# Reading a nanobody interface with a BlaI/MecI/CopY family regulator

The starting design is a 118-residue nanobody (VHH) that sits against a mostly helical surface of a bacterial BlaI/MecI/CopY family transcriptional regulator, using all three CDR loops and part of its framework.

Target sequence: MADNMYDQLSRRERQMMDIILEIGEATAADIQQRLPDPPGNSSIRVMLRILEEKGHLTHREEGGRYLYAPTVEPEKVRRFALRHLIKTFFGGSVPNAVSALLSTEDLSKDELDALAQLIEAARQENQENQENDEA

Starting nanobody: EVQLVESGGGLVQPGGSLTLSCAASGFYSNAFFMAWYRQAPGKKRELVAGIFNVGLKAYMDSVKGRFTISRDNAKNSVYLQMNSLRAEDTAVYYCAARYLYNSGKDYWGQGTLVTVSS

Every structure and binding change here is a computational prediction, not a measurement. Numbering runs sequentially along each chain and follows no antibody scheme.

In CDR1, Tyr28 lies against target Gln15, Asp18, Ile19 and Pro36. CDR2 reaches target Leu82, Leu85, Phe90, Ala100 and Leu101, while Leu100 and Tyr101 of CDR3 settle around target Tyr6, Leu21 and Val77. Binder Phe33, Tyr37 and Arg98 gather around target Phe89. Each variant is made from, and compared with, the best design so far, which I call the working design.

## 1. Leucine 100 to histidine

Predicted engagement of the target wanes when binder leucine 100 goes to histidine. The leucine rests against target Leu21, Val77 and Arg78, and its backbone hydrogen-bonds to Tyr6. The variant has no reliable bound pose, so there are no new contacts to read, but a polar ring plausibly suits this greasy patch less well.

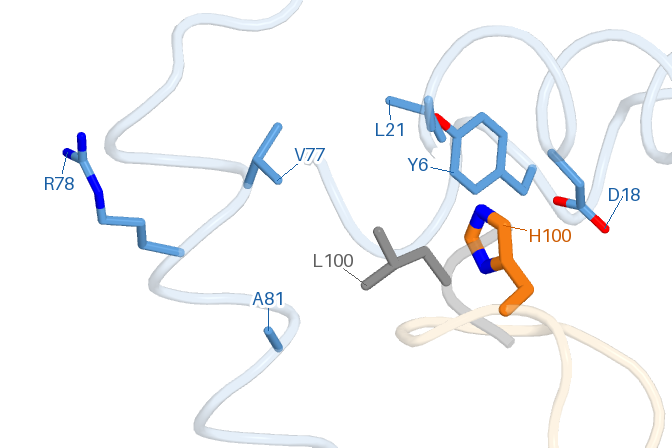
Leucine 100 to histidine, with the old side chain in gray, the new one in orange and target residues, including Leu21, Val77 and Arg78, in blue. Here and below, any dashes link polar atoms that lie close in one sampled model; the description keeps to bonds found in a majority of the models.

## 2. Phenylalanine 52 to leucine, tyrosine 101 to lysine

Carrying phenylalanine 52 to leucine and tyrosine 101 to lysine, the modelled complex appears less stable than the working design's. Binder Phe52 covers target Leu82 and Leu85, and binder Tyr101 touches target Tyr6, Leu9, Arg14, Met17, Leu21 and Val77. The variant cannot be placed with confidence. Lysine would bring positive charge into a largely nonpolar site beside an arginine, though the lost CDR2 ring may matter too.

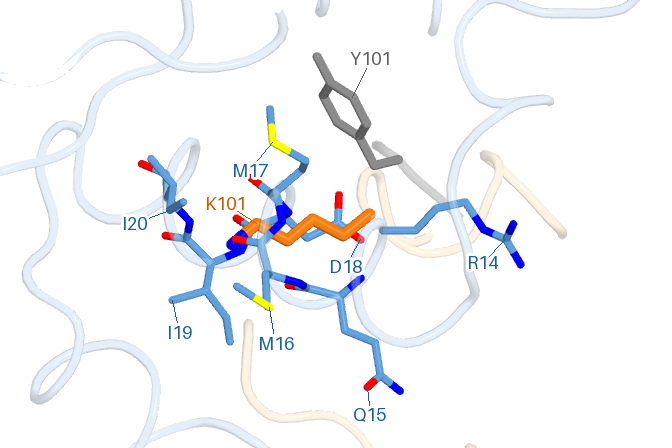
Tyrosine 101 to lysine, laid onto the working design's pose near target Arg14, Met17 and Asp18.

## 3. Alanine 58 to glutamate, tyrosine 101 to isoleucine

Relative to the working design, alanine 58 to glutamate with tyrosine 101 to isoleucine is predicted to bind worse. Ala58 in CDR2 tucks against target Phe90, Ala100 and Leu101, where a carboxylate would probably be costly to bury. Isoleucine keeps binder position 101 hydrophobic but changes its shape. No trustworthy pose emerges, and the two effects cannot be separated.

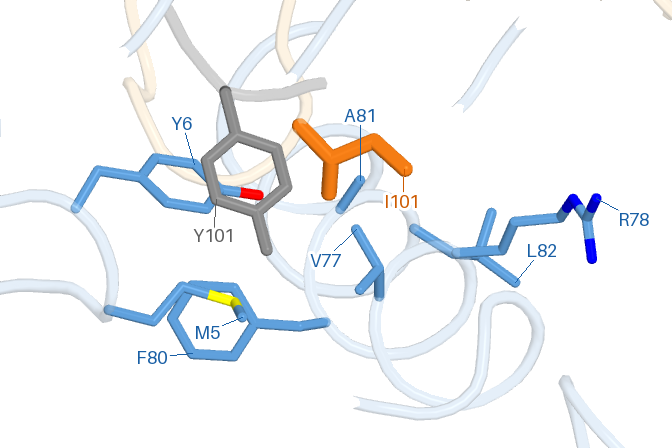
Tyrosine 101 to isoleucine, overlaid on the working design's pose near target Tyr6, Val77 and Ala81.

## 4. Serine 29 to tyrosine, leucine 100 to tyrosine

As a variant of the working design, serine 29 to tyrosine plus leucine 100 to tyrosine is a weaker predicted binder. Binder Ser29 sits against target Asp18, and binder Leu100 occupies the patch at target Leu21 and Val77. Both positions receive a larger ring, so crowding is a reasonable guess, but the variant's placement is too uncertain to confirm it.

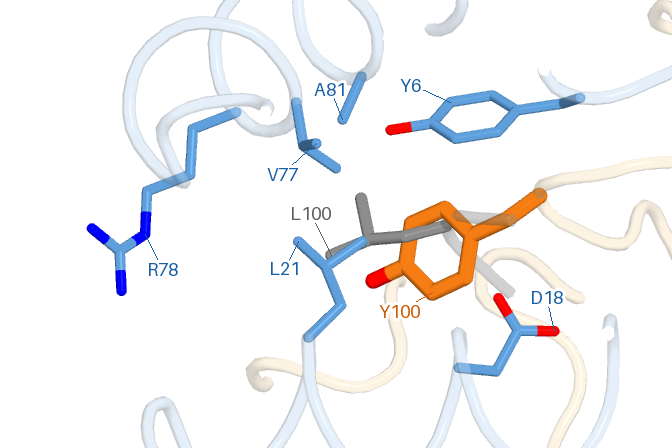
Leucine 100 to tyrosine, with target Tyr6, Leu21, Val77 and Arg78.

## 5. Alanine 58 to valine, arginine 98 to proline

The variant with alanine 58 to valine and arginine 98 to proline is one to drop, as it is expected to bind worse. Arg98 in CDR3 lies along target Leu85 and Phe89 and hydrogen-bonds to Thr88. Proline cannot offer that side-chain bond and restricts the backbone, while valine may crowd the spot beside target Phe90. Without a dependable pose, both remain inferences.

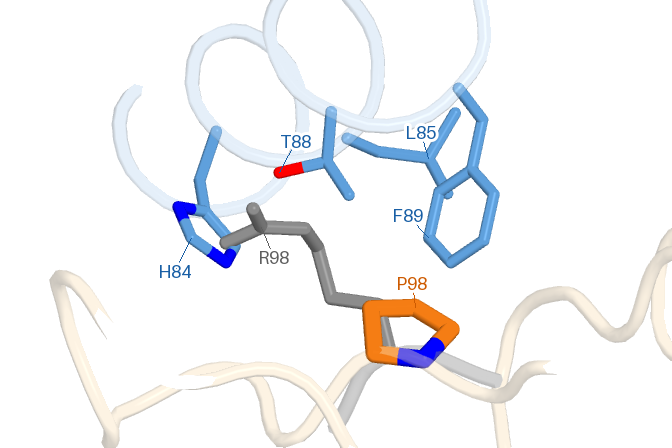
Arginine 98 to proline, with target His84, Leu85, Thr88 and Phe89.

## 6. Tyrosine 59 to methionine, serine 103 to isoleucine

Computed engagement of the target intensifies with tyrosine 59 to methionine and serine 103 to isoleucine. In CDR3, Ser103 touches only target Tyr6, whereas isoleucine also reaches Phe80, Ala81 and His84. In CDR2, position 59 keeps its backbone-to-backbone hydrogen bond with target Ala100. The added nonpolar packing is the more visible explanation, although methionine may contribute. Both substitutions enter the working design.

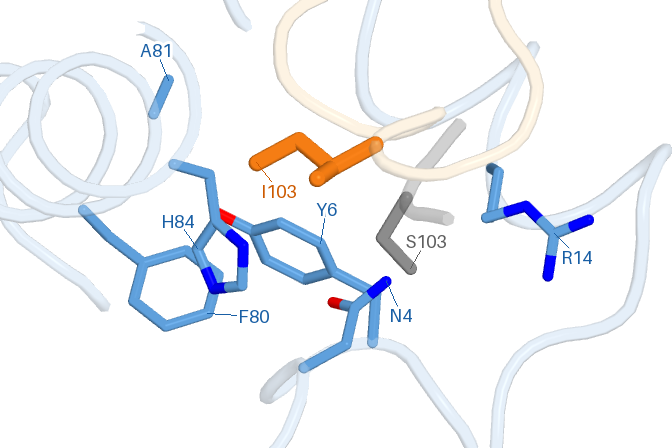
Serine 103 to isoleucine, with target Tyr6, Phe80, Ala81 and His84.

## 7. Tyrosine 28 to glutamate

With tyrosine 28 to glutamate, the modelled complex looks less stable than the working design's. The tyrosine spans target Gln15, Asp18, Ile19 and Pro36 and hydrogen-bonds to Asp18. Glutamate trades all of this for contact with target Arg34. Neighbouring binder Phe27 takes up Gln15, Asp18 and Ile19, apparently without making up the loss. An acid is likely a poor replacement for a ring beside an aspartate.

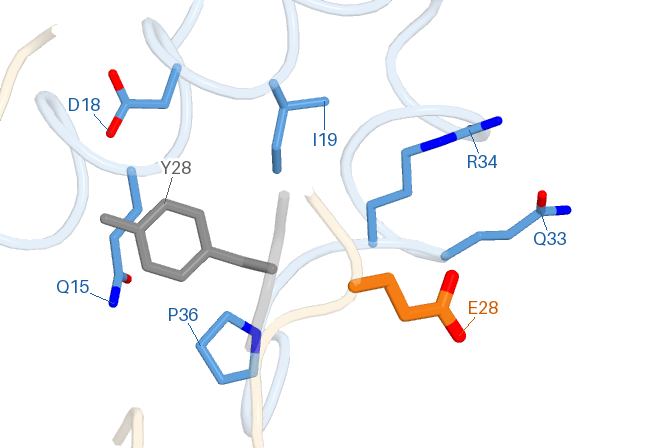
Tyrosine 28 to glutamate, with target Gln15, Asp18, Ile19, Arg34 and Pro36.

## 8. Tyrosine 101 to arginine

Compared with the working design, tyrosine 101 to arginine is predicted to bind far worse. The tyrosine fills the site lined by target Tyr6, Leu9, Met17, Leu21 and Val77, and its backbone here hydrogen-bonds to Arg14 and Asp18. The variant finds no convincing pose. Since this substitution comes alone, the loss belongs to it, probably because a long cation fits badly among nonpolar residues next to target Arg14.

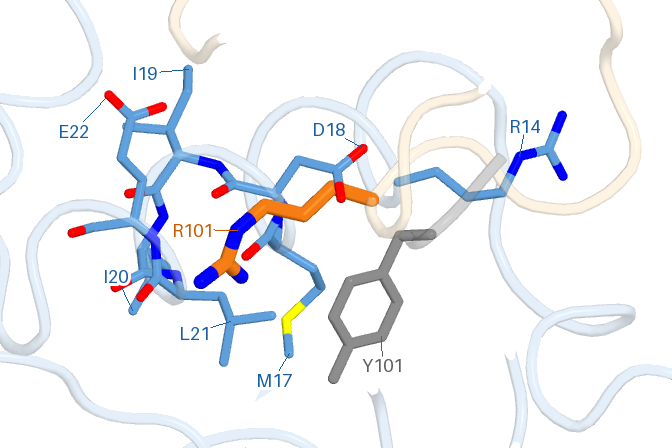
Tyrosine 101 to arginine, superimposed on the working design's pose near target Arg14, Met17, Asp18 and Leu21.

## 9. Serine 29 to aspartate, isoleucine 103 to proline

Serine 29 to aspartate with isoleucine 103 to proline makes a far weaker predicted binder than the working design. Binder Ser29 now rests on target Glu22, so aspartate could meet a like charge. Proline may bend CDR3 and disturb the isoleucine's contacts with target Tyr6, Phe80, Ala81 and His84. The bound arrangement is unresolved, and either change could be responsible.

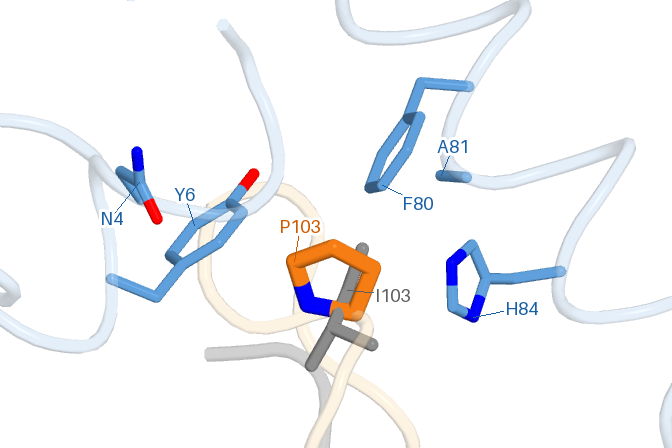
Isoleucine 103 to proline, with target Tyr6, Phe80, Ala81 and His84.

## 10. Valine 54 to lysine

The valine 54 to lysine variant is a drop, with weaker computed binding. Val54 in CDR2 touches target Asp110, which might seem a good partner for lysine. The new charge instead ends up near target Arg78, and binder Leu56 loses contact with target Leu115. Repulsion and lost packing are the likely costs, a reminder to check every charge within a long side chain's reach.

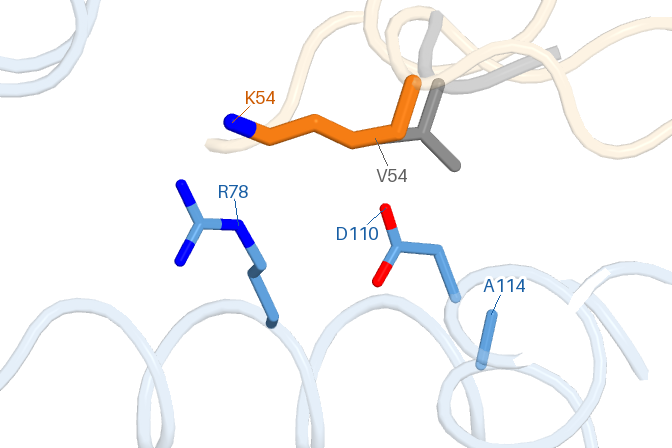
Valine 54 to lysine, with target Arg78, Asp110 and Ala114.

## 11. Tyrosine 28 to isoleucine, alanine 58 to leucine

Predicted engagement falls sharply with tyrosine 28 to isoleucine and alanine 58 to leucine. Isoleucine lacks the hydroxyl with which tyrosine can bond to target Asp18. Leucine may be too large for the space alanine occupies against target Phe90, Ala100 and Leu101. The variant has no reliable placement to show which matters more.

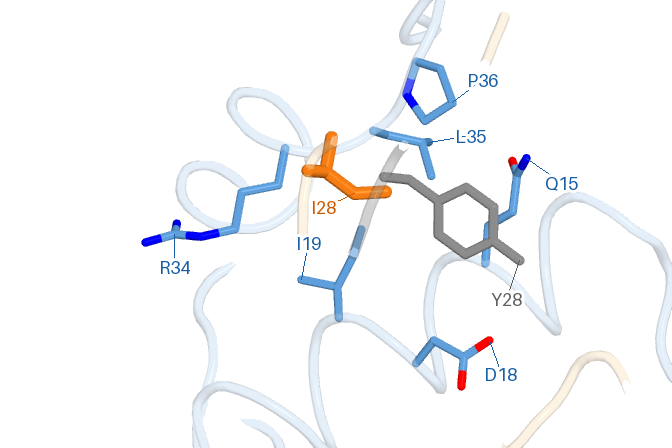
Tyrosine 28 to isoleucine, with target Gln15, Asp18, Ile19 and Pro36.

## 12. Asparagine 53 to aspartate

Carrying asparagine 53 to aspartate, the modelled complex appears more stable than the working design's. Asn53 in CDR2 has no consistent target contact, whereas aspartate forms a salt bridge with target Arg78. The side chains are nearly the same size, which points to charge as the cause. The gain apparently outweighs losing the hydrogen bond from binder Asn30 to target Glu22 and the packing of binder Tyr101 against target Asp18. Asp53 is carried forward.

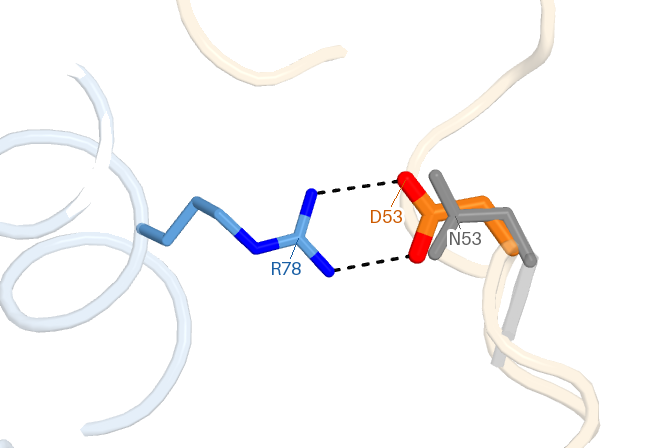
Asparagine 53 to aspartate, with target Arg78.

## 13. Glycine 26 to tyrosine, glycine 55 to histidine

Relative to the working design, glycine 26 to tyrosine with glycine 55 to histidine is expected to bind far worse. Gly26 in CDR1 only grazes target Pro36, as Gly55 in CDR2 does target Glu111. Those contacts do not explain the loss, and the variant's pose is uncertain. Perhaps one or both loops need backbone angles that glycine adopts most easily.

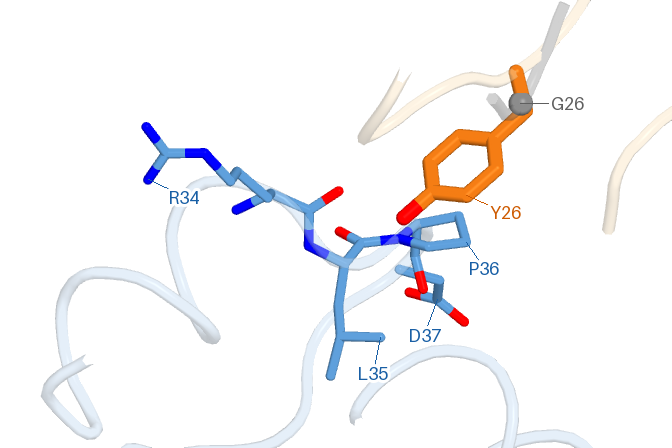
Glycine 26 to tyrosine, laid onto the working design's pose near target Arg34, Pro36 and Asp37.

## 14. Methionine 59 to tyrosine, tyrosine 101 to asparagine

As a variant of the working design, methionine 59 to tyrosine plus tyrosine 101 to asparagine is a much weaker predicted binder. Binder Met59 touches target Thr104 alongside its backbone bond to Ala100, and here reverts to the starting residue. Asparagine would put a polar amide among target Leu9, Met17 and Leu21. That mismatch seems plausible, but no credible pose supports it, and the reversion may share the blame.

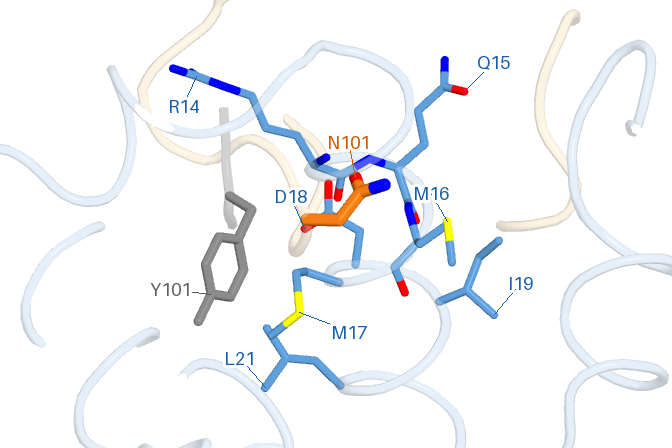
Tyrosine 101 to asparagine, overlaid on the working design's pose near target Arg14, Met17, Asp18 and Leu21.

## 15. Arginine 98 to valine, tyrosine 101 to alanine

The variant with arginine 98 to valine and tyrosine 101 to alanine is a keeper, predicted to bind better. By this stage binder Arg98 only hydrogen-bonds to target His84, and valine replaces that with nonpolar contact to Leu85 and Phe89. Binder Ala101 gives up target Leu9, Leu21 and Val77, but nestles against Tyr6, Arg14, Met17 and Asp18 and retains the backbone bond to Asp18.

Elsewhere, binder Phe32 picks up target Leu85, and the backbone of binder Ile103 bonds to target Asn4. The ring at 101 thus seems dispensable in this setting, although alanine could be helping or merely tolerated alongside valine. Both join the working design.

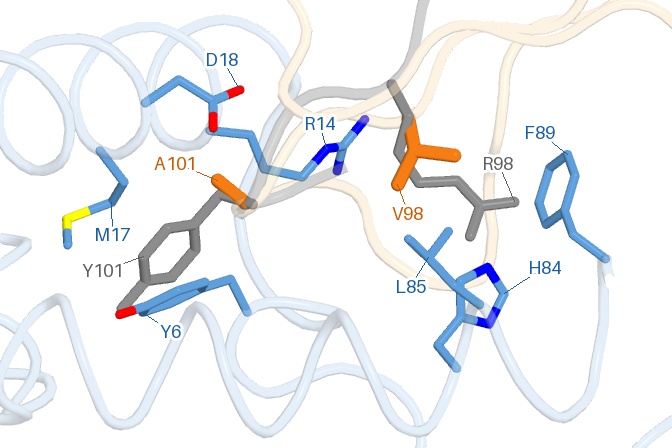
Tyrosine 101 to alanine and arginine 98 to valine, with target Tyr6, Arg14, Asp18, Leu85 and Phe89.

## 16. Tyrosine 99 to phenylalanine, leucine 100 to glutamate

Modelled engagement wanes steeply with tyrosine 99 to phenylalanine and leucine 100 to glutamate. Binder Tyr99 leans on target Asp18, while binder Leu100 bonds to that aspartate through its backbone and touches target Arg78. Glutamate could in principle pair with the arginine, but it also brings an acid near Asp18 and removes nonpolar surface. With no well-defined pose, a role for the missing hydroxyl at 99 stays open too.

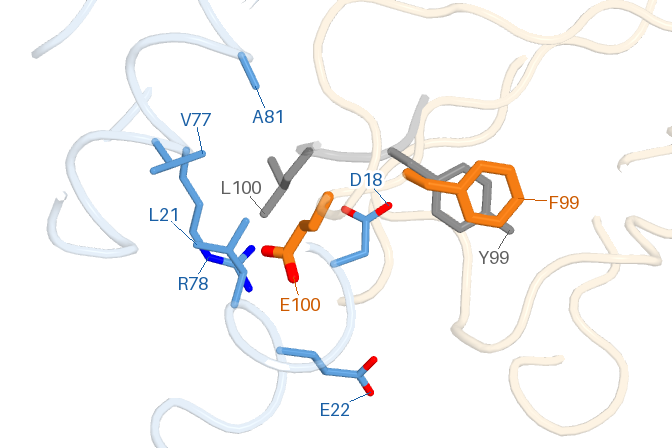
Leucine 100 to glutamate and tyrosine 99 to phenylalanine, superimposed on the working design's pose near target Asp18, Leu21, Glu22 and Arg78.

## 17. Tyrosine 28 to isoleucine, alanine 101 to tyrosine

Carrying tyrosine 28 to isoleucine and alanine 101 to tyrosine, the computed complex appears less stable than the working design's. Binder Ile28 keeps target Gln15 and Ile19 but loses Pro36 and Asp18, including the hydrogen bond. The restored Tyr101 regains target Leu9, Leu21 and Val77 and keeps its backbone bond, but no longer packs against Arg14 or Asp18.

Binder Ile103 swaps its bond to target Asn4 for contact with Tyr6 and Phe80, while binder Leu56 and Tyr99 lose target Leu107 and Asp18, respectively. A looser hold around Asp18 may explain the result, though neither substitution is isolated.

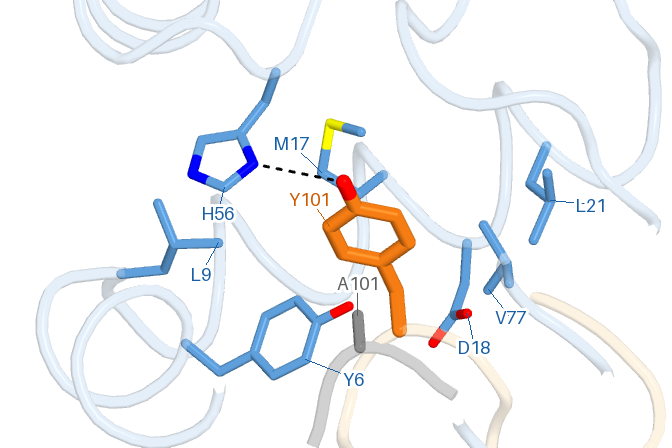
Alanine 101 to tyrosine, with target Tyr6, Leu9, Met17, Asp18, Leu21 and Val77.

## The top-ranked design

Variant 15 is the best of the series: EVQLVESGGGLVQPGGSLTLSCAASGFYSNAFFMAWYRQAPGKKRELVAGIFDVGLKAMMDSVKGRFTISRDNAKNSVYLQMNSLRAEDTAVYYCAAVYLANIGKDYWGQGTLVTVSS

It differs from the start by asparagine 53 to aspartate, tyrosine 59 to methionine, arginine 98 to valine, tyrosine 101 to alanine and serine 103 to isoleucine. It is predicted to bind far better than the start, with moderate confidence in the modelled interface.

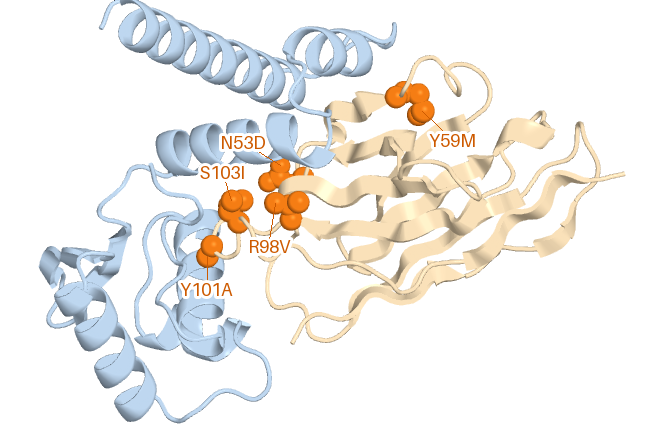
The whole final complex, with the target in pale blue, the binder in pale orange and side chains that differ from the start as orange spheres.

## What this target wants from a binder

The predictions favor a hydrophobic core over target Leu82, Leu85, Phe89 and Phe90, supplied by binder Phe32, Phe33, Tyr37, Leu47, Phe52 and Val98. Next to it, the best design has a small Ala58, a backbone bond from Met59 to target Ala100, and Leu56 against target Leu101, Leu107 and Leu115.

They also favor hydrogen bonds to target Asp18, from binder Tyr28 and the CDR3 backbone at positions 100 and 101. Leucine is preferred at 100, and alanine or tyrosine can occupy 101. Isoleucine at 103 covers target Ala81 and His84, though its benefit, like those of Met59, Val98 and Ala101, is seen only in a pair. The clearest single gain is an acid at binder position 53, facing target Arg78.

On the evidence of single substitutions, the predictions disfavor positive charge at binder positions 54 and 101, glutamate at 28 and histidine at 100. Less directly, the paired variants argue against proline at 98 or 103, larger residues at 58, acids at 29 or 100, and bulky replacements for the glycines at 26 and 55.